Reshaping a minibinder against a Mycolicibacterium ANTAR protein

The surface this binder covers is mostly helical. A hydrophobic patch of phenylalanine and alanines lies between an acidic edge and a histidine that leads into a short loop. It belongs to a response regulator receiver and ANTAR domain protein from Mycolicibacterium, and the sequence may represent just one domain.

Target sequence: MHAPLHPDLLSRRSIDVAVGILMALRRCSEDQAFAEIAAAAHRMGLPLGEVTRALIAVADAHSGHTSHRDEALRIWGELFSEHPRR

The 91-residue minibinder meets this surface mainly through two helices.

Starting design: NPIIKNVTLEDFSPEIKAVLELAHEKLKESRDPEERETKVSNLVDILPWGLYKNLGYDVSNVDVTTAVTPDDSVTIDVIFESGLIVRLILN

The predicted pose of the binder on its target:
């Protein structure tokens, strides 16, 4: 049986975006950013894709509604307070 | 005929090796079947990242399969359109 509705593809795209966000904010490497997100997912007991989308939602001023946004805001919210660009 | 290429944790950056090891340890600690499925799903996402960023594979159109043994050893196969299989075994 093959991959369903392409869930892995969506996860990979979200991962790349979330990694880019953290690289810009922390000035760290791609692997360091990825490892931070993956470690958070493991500690939260959540799928990596959900955590990446939640981080993206915190970064996106118009994202609206996504699961676990409040948790991602608690983890990463202070990174965004130093860059009040709109 | 499929070609299987084995990779090891040493092929990846220290950061990727660490999160693969963490994911495996979390799987071994989990007793709830749904939690275990989440832990396996996270391995499915981590390995293609490492293959892409550390080893230069084009992972845009791959399938990923996993097999977990009763002793929690995990085999992760990344299957490319060419038929190449890149395999990581976590023991």
């Amino acid at each position: 049986m093959h991959a369903p509705l392409h869930p892995d593809l969506l996860s990979r795209r979200s991962i790349d975006v979330a990694v880019g966000i953290l690289m810009a904010l922390r000035r760290c490497s791609e692997d360091q950013a990825f490892a931070e997100i993956a470690a958070a997912a493991h500690r939260m007991g959540l799928p990596l894709g959900e955590v990446t989308r939640a981080l993206i939602a915190v970064a996106d001023a118009h994202s609206g509604h996504t699961s676990h946004r409040d948790e991602a805001l608690r983890i990463w919210g202070e990174l965004f307070s130093e860059h009040p660009r709109r | 005929n499929p070609i299987i290429k084995n990779v090891t944790l040493e092929d990846f950056s220290p950061e990727i090796k660490a999160v693969l090891e963490l994911a495996h340890e979390k799987l071994k600690e989990s007793r709830d079947p749904e939690e275990r499925e989440t832990k396996v799903s996270n391995l499915v996402d981590i390995l293609p990242w490492g293959l892409y960023k550390n080893l230069g594979y084009d992972v845009s159109n791959v399938d990923v399969t996993t097999a977990v043994t009763p002793d929690d050893s995990v085999t992760i196969d990344v299957i490319f359109e060419s038929g190449l299989i890149v395999r990581l075994i976590l023991n």

Every structure here, and every gain, loss or tie, is a computed estimate rather than a measurement. Each round makes replacements in the baseline, the best design so far, and they carry forward only if the result ranks higher.

Problem: Round 1 changes binder Ala23 to Asn and Ile46 to Val. The original residues rest against target His42 and Phe34, respectively. Is predicted binding better afterward?

Solution: No, it's worse. The binder cannot be placed reliably, so there are no contacts to interpret, and either replacement could be responsible.

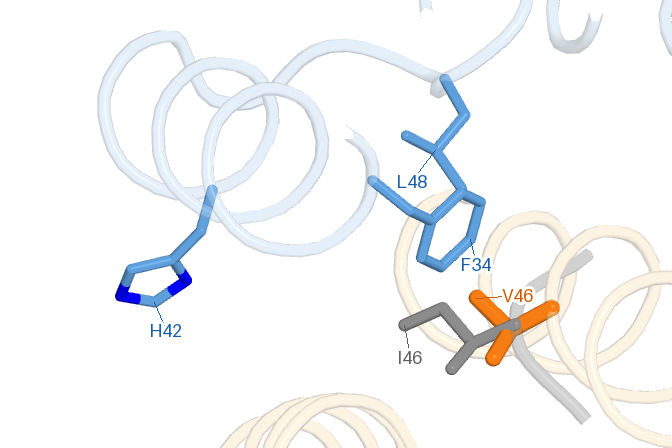
Binder Ile46 to Val, with the old side chain gray, the new one orange, and target Phe34, His42 and Leu48 blue. Only one of the repeated predictions is pictured each time, with dashes for its possible hydrogen bonds; some don't hold up in repeat predictions, and the text doesn't count them.

Problem: Binder Ile46, in the second helix, touches target Phe34. Does Ile46 to Tyr reduce binding?

Solution: No, predicted binding holds. The ring reaches target Phe34, Ala38 and Leu48, while other binder residues lose contacts with target Ala39 and His42. The gains and losses may cancel.

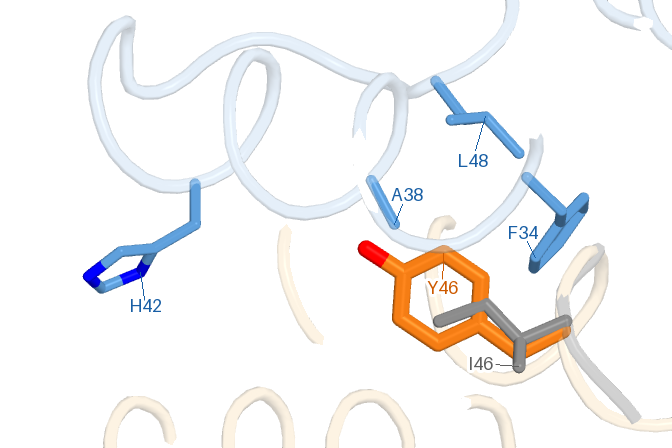
Binder Ile46 to Tyr beside target Phe34, Ala38, His42 and Leu48.

Problem: Binder Lys53, in the second helix, forms a salt bridge with target Glu30. What is the predicted effect of Lys53 to Ala?

Solution: None. Alanine gives up the bridge and only grazes target Asp31, suggesting that this charge pair contributes little.

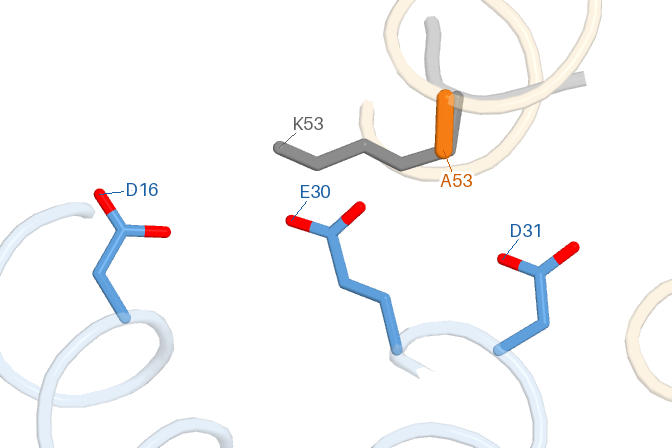
Binder Lys53 to Ala with target Asp16, Glu30 and Asp31.

Problem: Next door, binder Asn54 hydrogen-bonds to target Asp31. Is Asn54 to Glu favorable or unfavorable?

Solution: Unfavorable, by prediction. No dependable bound arrangement emerges, but placing a negative charge beside an aspartate plausibly causes repulsion.

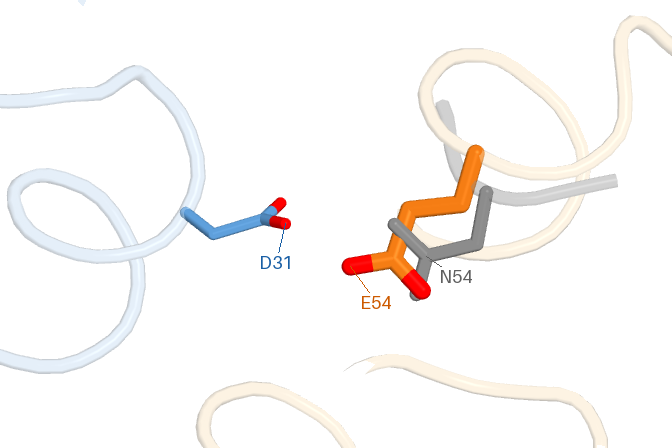
Binder Asn54 to Glu with target Asp31.

Problem: Binder Tyr52, in the second helix, has no consistent contact with the target. Is binding better after Tyr52 to Arg?

Solution: Yes, it is predicted to be better. Arginine forms a salt bridge with target Asp16, and binder Val64 gains contact with target Pro7. The long, positive side chain probably helps by reaching a previously unpaired acid. Arg52 joins the baseline.

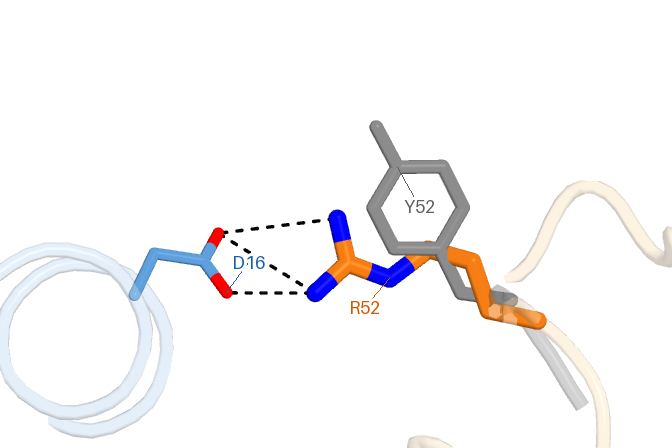
Binder Tyr52 to Arg with target Asp16.

Problem: Round 6 returns to binder Asn54, a hydrogen-bond partner of target Asp31. Does Asn54 to His reduce binding?

Solution: Yes, it reduces predicted binding. Histidine keeps the bond, but other contacts disappear, including the hydrogen bond from binder Trp49 to that same aspartate. The bulkier ring may disturb its neighbors.

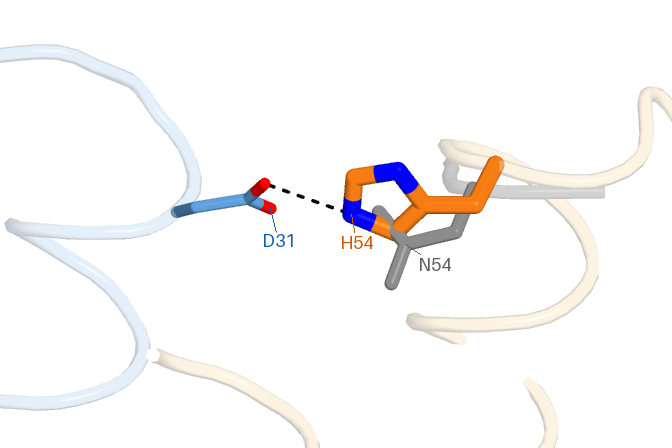
Binder Asn54 to His beside target Asp31.

Problem: Binder Thr66, on the second strand, makes no lasting target contact. What is the predicted consequence of Thr66 to Val?

Solution: Essentially none. Valine merely brushes target His2, so the position seems peripheral.

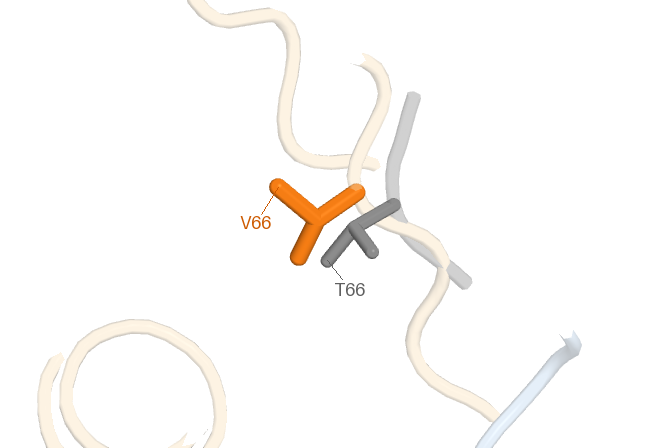
Binder Thr66 to Val, with no target residue near enough to be drawn.

Problem: On the same strand, binder Val64 touches target Pro7 and shares a backbone hydrogen bond with target Leu5. Is Val64 to Tyr favorable or unfavorable?

Solution: Neither; the prediction looks neutral. Tyrosine lies against target Asp8 instead. Elsewhere the binder gains a contact with target Ala38 and loses ones with target Pro4 and Leu5, apparently an even trade.

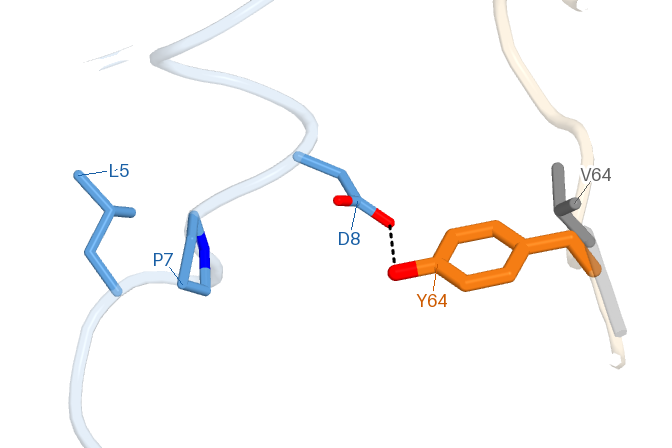
Binder Val64 to Tyr with target Leu5, Pro7 and Asp8.

Problem: Binder Ala23, in the first helix, sits against target His42. Is binding better after Ala23 to Gly, or not?

Solution: Better, the prediction says. Glycine's backbone hydrogen-bonds to target His42, which gains contact with binder Lys26 and loses it with binder Asn42. Binder Ile46 also reaches target Ala38. Removing the methyl group may let the histidine settle closer. Gly23 is carried forward.

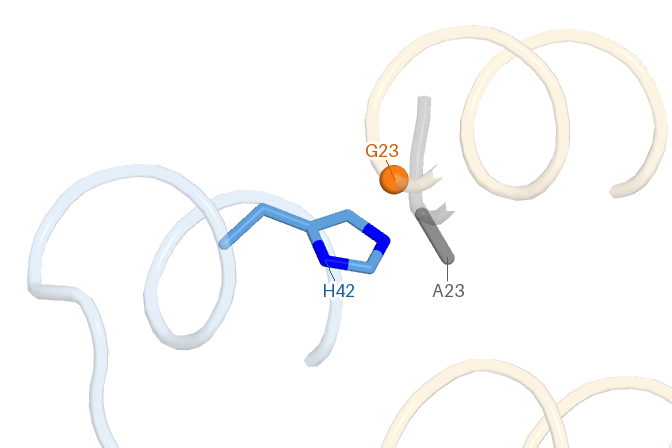
Binder Ala23 to Gly beside target His42.

Problem: Round 10 changes binder Lys39 to Tyr and Pro48 to Leu, both in the second helix. Neither original residue touches the target consistently. Which word describes the predicted result?

Solution: Improvement. Tyrosine lies against target His42 and Gly45 and hydrogen-bonds to the histidine's backbone, while leucine meets target Pro7. Removing a proline may also steady the helix. Both enter the baseline, though their separate contributions are unknown.

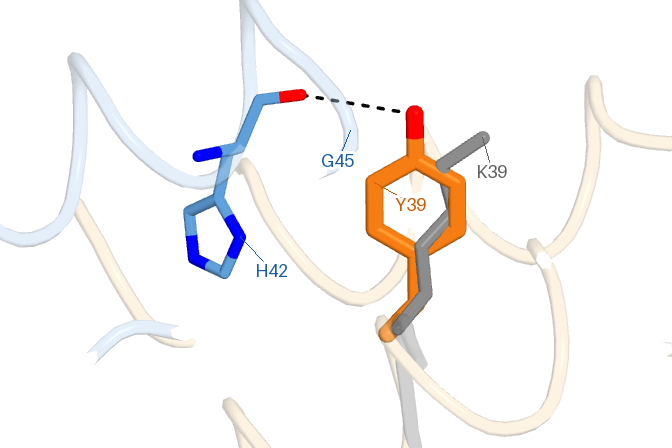
Binder Lys39 to Tyr with target His42 and Gly45.

Problem: Binder Asn42, in the second helix, hydrogen-bonds to the backbone of target Leu46 and Leu48 and touches Pro47 between them. Does Asn42 to Met reduce binding?

Solution: Yes, modelled binding falls. Methionine contacts target Ala41 and His42 instead, and binder Val19 and Gly23 lose their backbone bonds to that histidine. The likely cause is losing the amide that holds the target's loop.

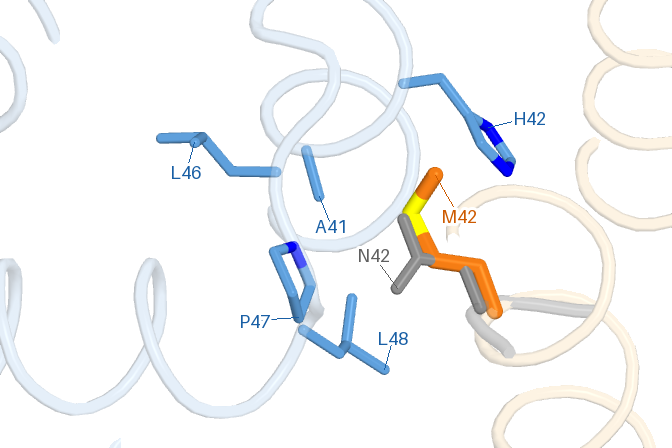
Binder Asn42 to Met with target Ala41, His42, Leu46, Pro47 and Leu48.

Problem: Binder Trp49, in the second helix, nestles among target Ile15, Val19, Glu30 and Phe34 and hydrogen-bonds to target Asp31. What is predicted for Trp49 to Lys?

Solution: Decline. Lysine still touches target Phe34 and forms a salt bridge with target Glu30, but loses the other three partners. A charge pair apparently cannot replace the broad ring.

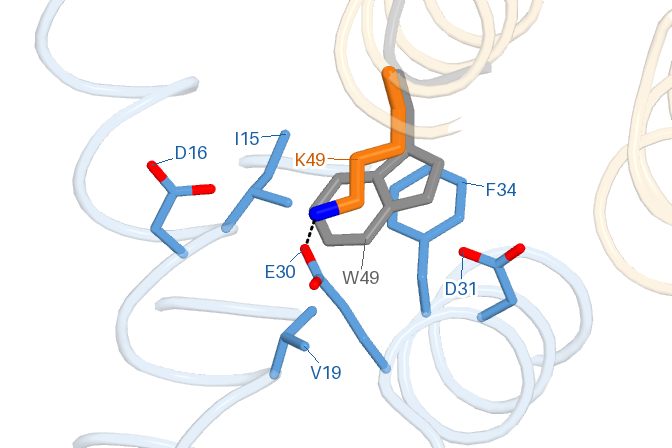
Binder Trp49 to Lys with target Ile15, Asp16, Val19, Glu30, Asp31 and Phe34.

Problem: Binder Leu22, in the first helix, leans on target Ala39 and His42. Is Leu22 to Ser favorable or unfavorable?

Solution: Neither; computed binding is about level. Serine hydrogen-bonds to target His42, perhaps offsetting the backbone bonds that binder Val19 and Gly23 no longer make to it.

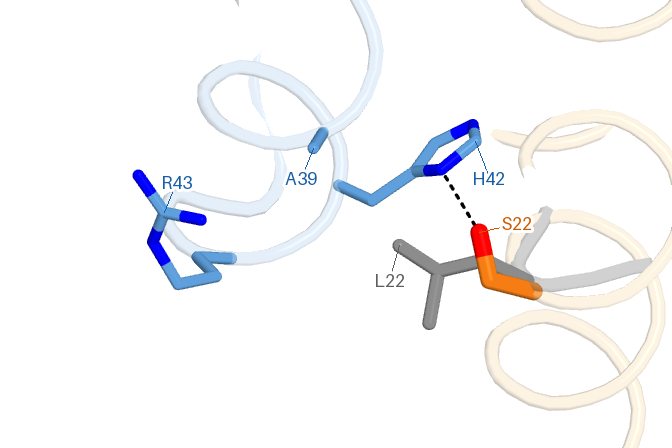
Binder Leu22 to Ser with target Ala39, His42 and Arg43.

Problem: The baseline still has binder Leu22 against target Ala39 and His42. Is binding better after Leu22 to Val?

Solution: Not better; it is predicted to be about unchanged. Valine keeps only the histidine contact, and a few contacts elsewhere lapse. Together with serine, this suggests that leucine's bulk is dispensable.

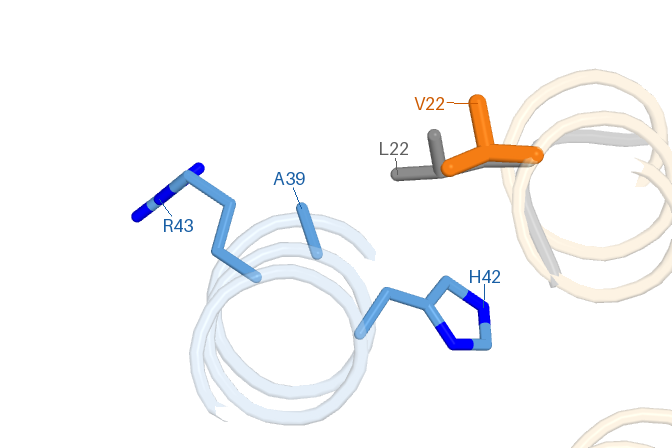
Binder Leu22 to Val with target Ala39, His42 and Arg43.

Problem: Binder Ile46 touches target Phe34, Ala38 and His42, while binder Arg52 pairs with target Asp16 and lies against the like-charged target Arg12. Does combining Ile46 to Gln with Arg52 to Glu reduce binding?

Solution: Yes, predicted binding drops sharply. Glutamine keeps isoleucine's partners and hydrogen-bonds to target His42, which loses its bond to binder Gly23. Glutamate bridges to target Arg12 instead of Asp16. A polar group on the hydrophobic patch, the charge reversal, or both could be costly.

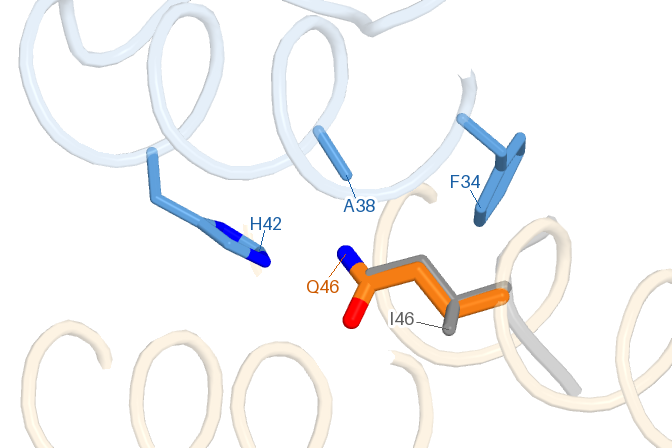
Binder Ile46 to Gln with target Phe34, Ala38 and His42.

Problem: Binder Lys26, in the first helix, touches target His42 and Arg43, and binder Asn42 bonds to the backbone of target Leu46 and Leu48. Is Lys26 to His with Asn42 to Ile favorable or unfavorable?

Solution: Unfavorable in the prediction. The new histidine touches only target His42, and isoleucine meets target Ala41 and His42 without the loop bonds. Binder Gly23 and Tyr39 also lose hydrogen bonds. This echoes methionine at binder position 42, although either replacement may contribute.

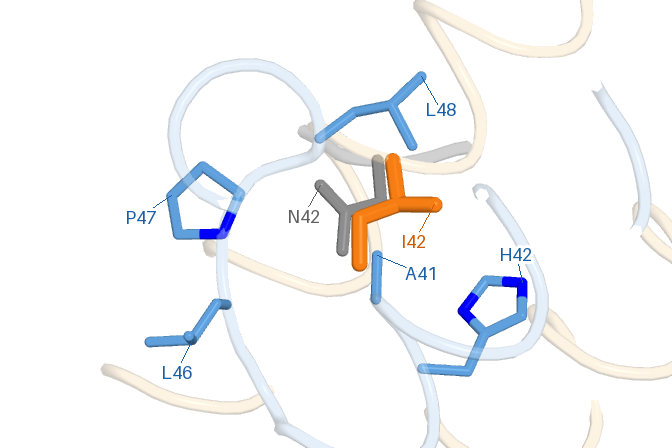
Binder Asn42 to Ile with target Ala41, His42, Leu46, Pro47 and Leu48.

The best design combines Ala23 to Gly, Lys39 to Tyr, Pro48 to Leu and Tyr52 to Arg. Its predicted binding is far better than the starting design's, and its interface is modelled with confidence.

Final design: NPIIKNVTLEDFSPEIKAVLELGHEKLKESRDPEERETYVSNLVDILLWGLRKNLGYDVSNVDVTTAVTPDDSVTIDVIFESGLIVRLILN

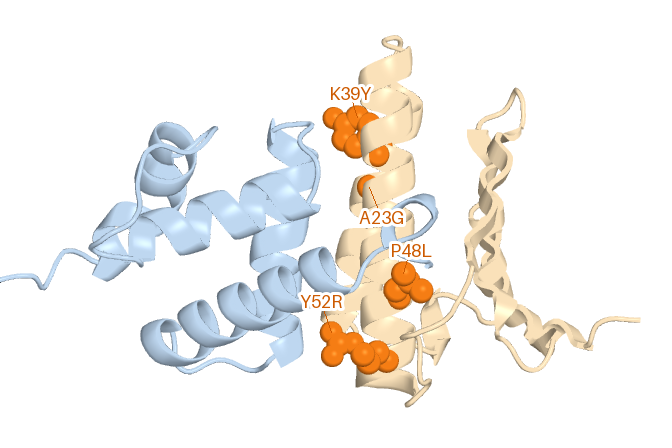
The final complex, with the target pale blue, the binder pale orange, and side chains that differ from the start as orange spheres.

The predictions favor a binder that covers the hydrophobic patch around target Phe34 with a broad ring like Trp49 and a sizeable, largely nonpolar residue at position 46, where isoleucine and tyrosine both serve. They also favor well-matched polar partners: binder Arg52 for target Asp16, binder Asn54 for target Asp31, and binder Asn42 for the backbone of the target's loop.

Around target His42, they favor a tiny residue at binder position 23. Binder Tyr39 and Leu48 are favored as a pair, reaching that histidine and target Pro7. Binder positions 22, 53, 64 and 66 tolerate the replacements tried. On the binder, the predictions argue against lysine at 49, glutamate or histidine at 54, hydrophobic replacements at 42, and especially Gln46 combined with Glu52.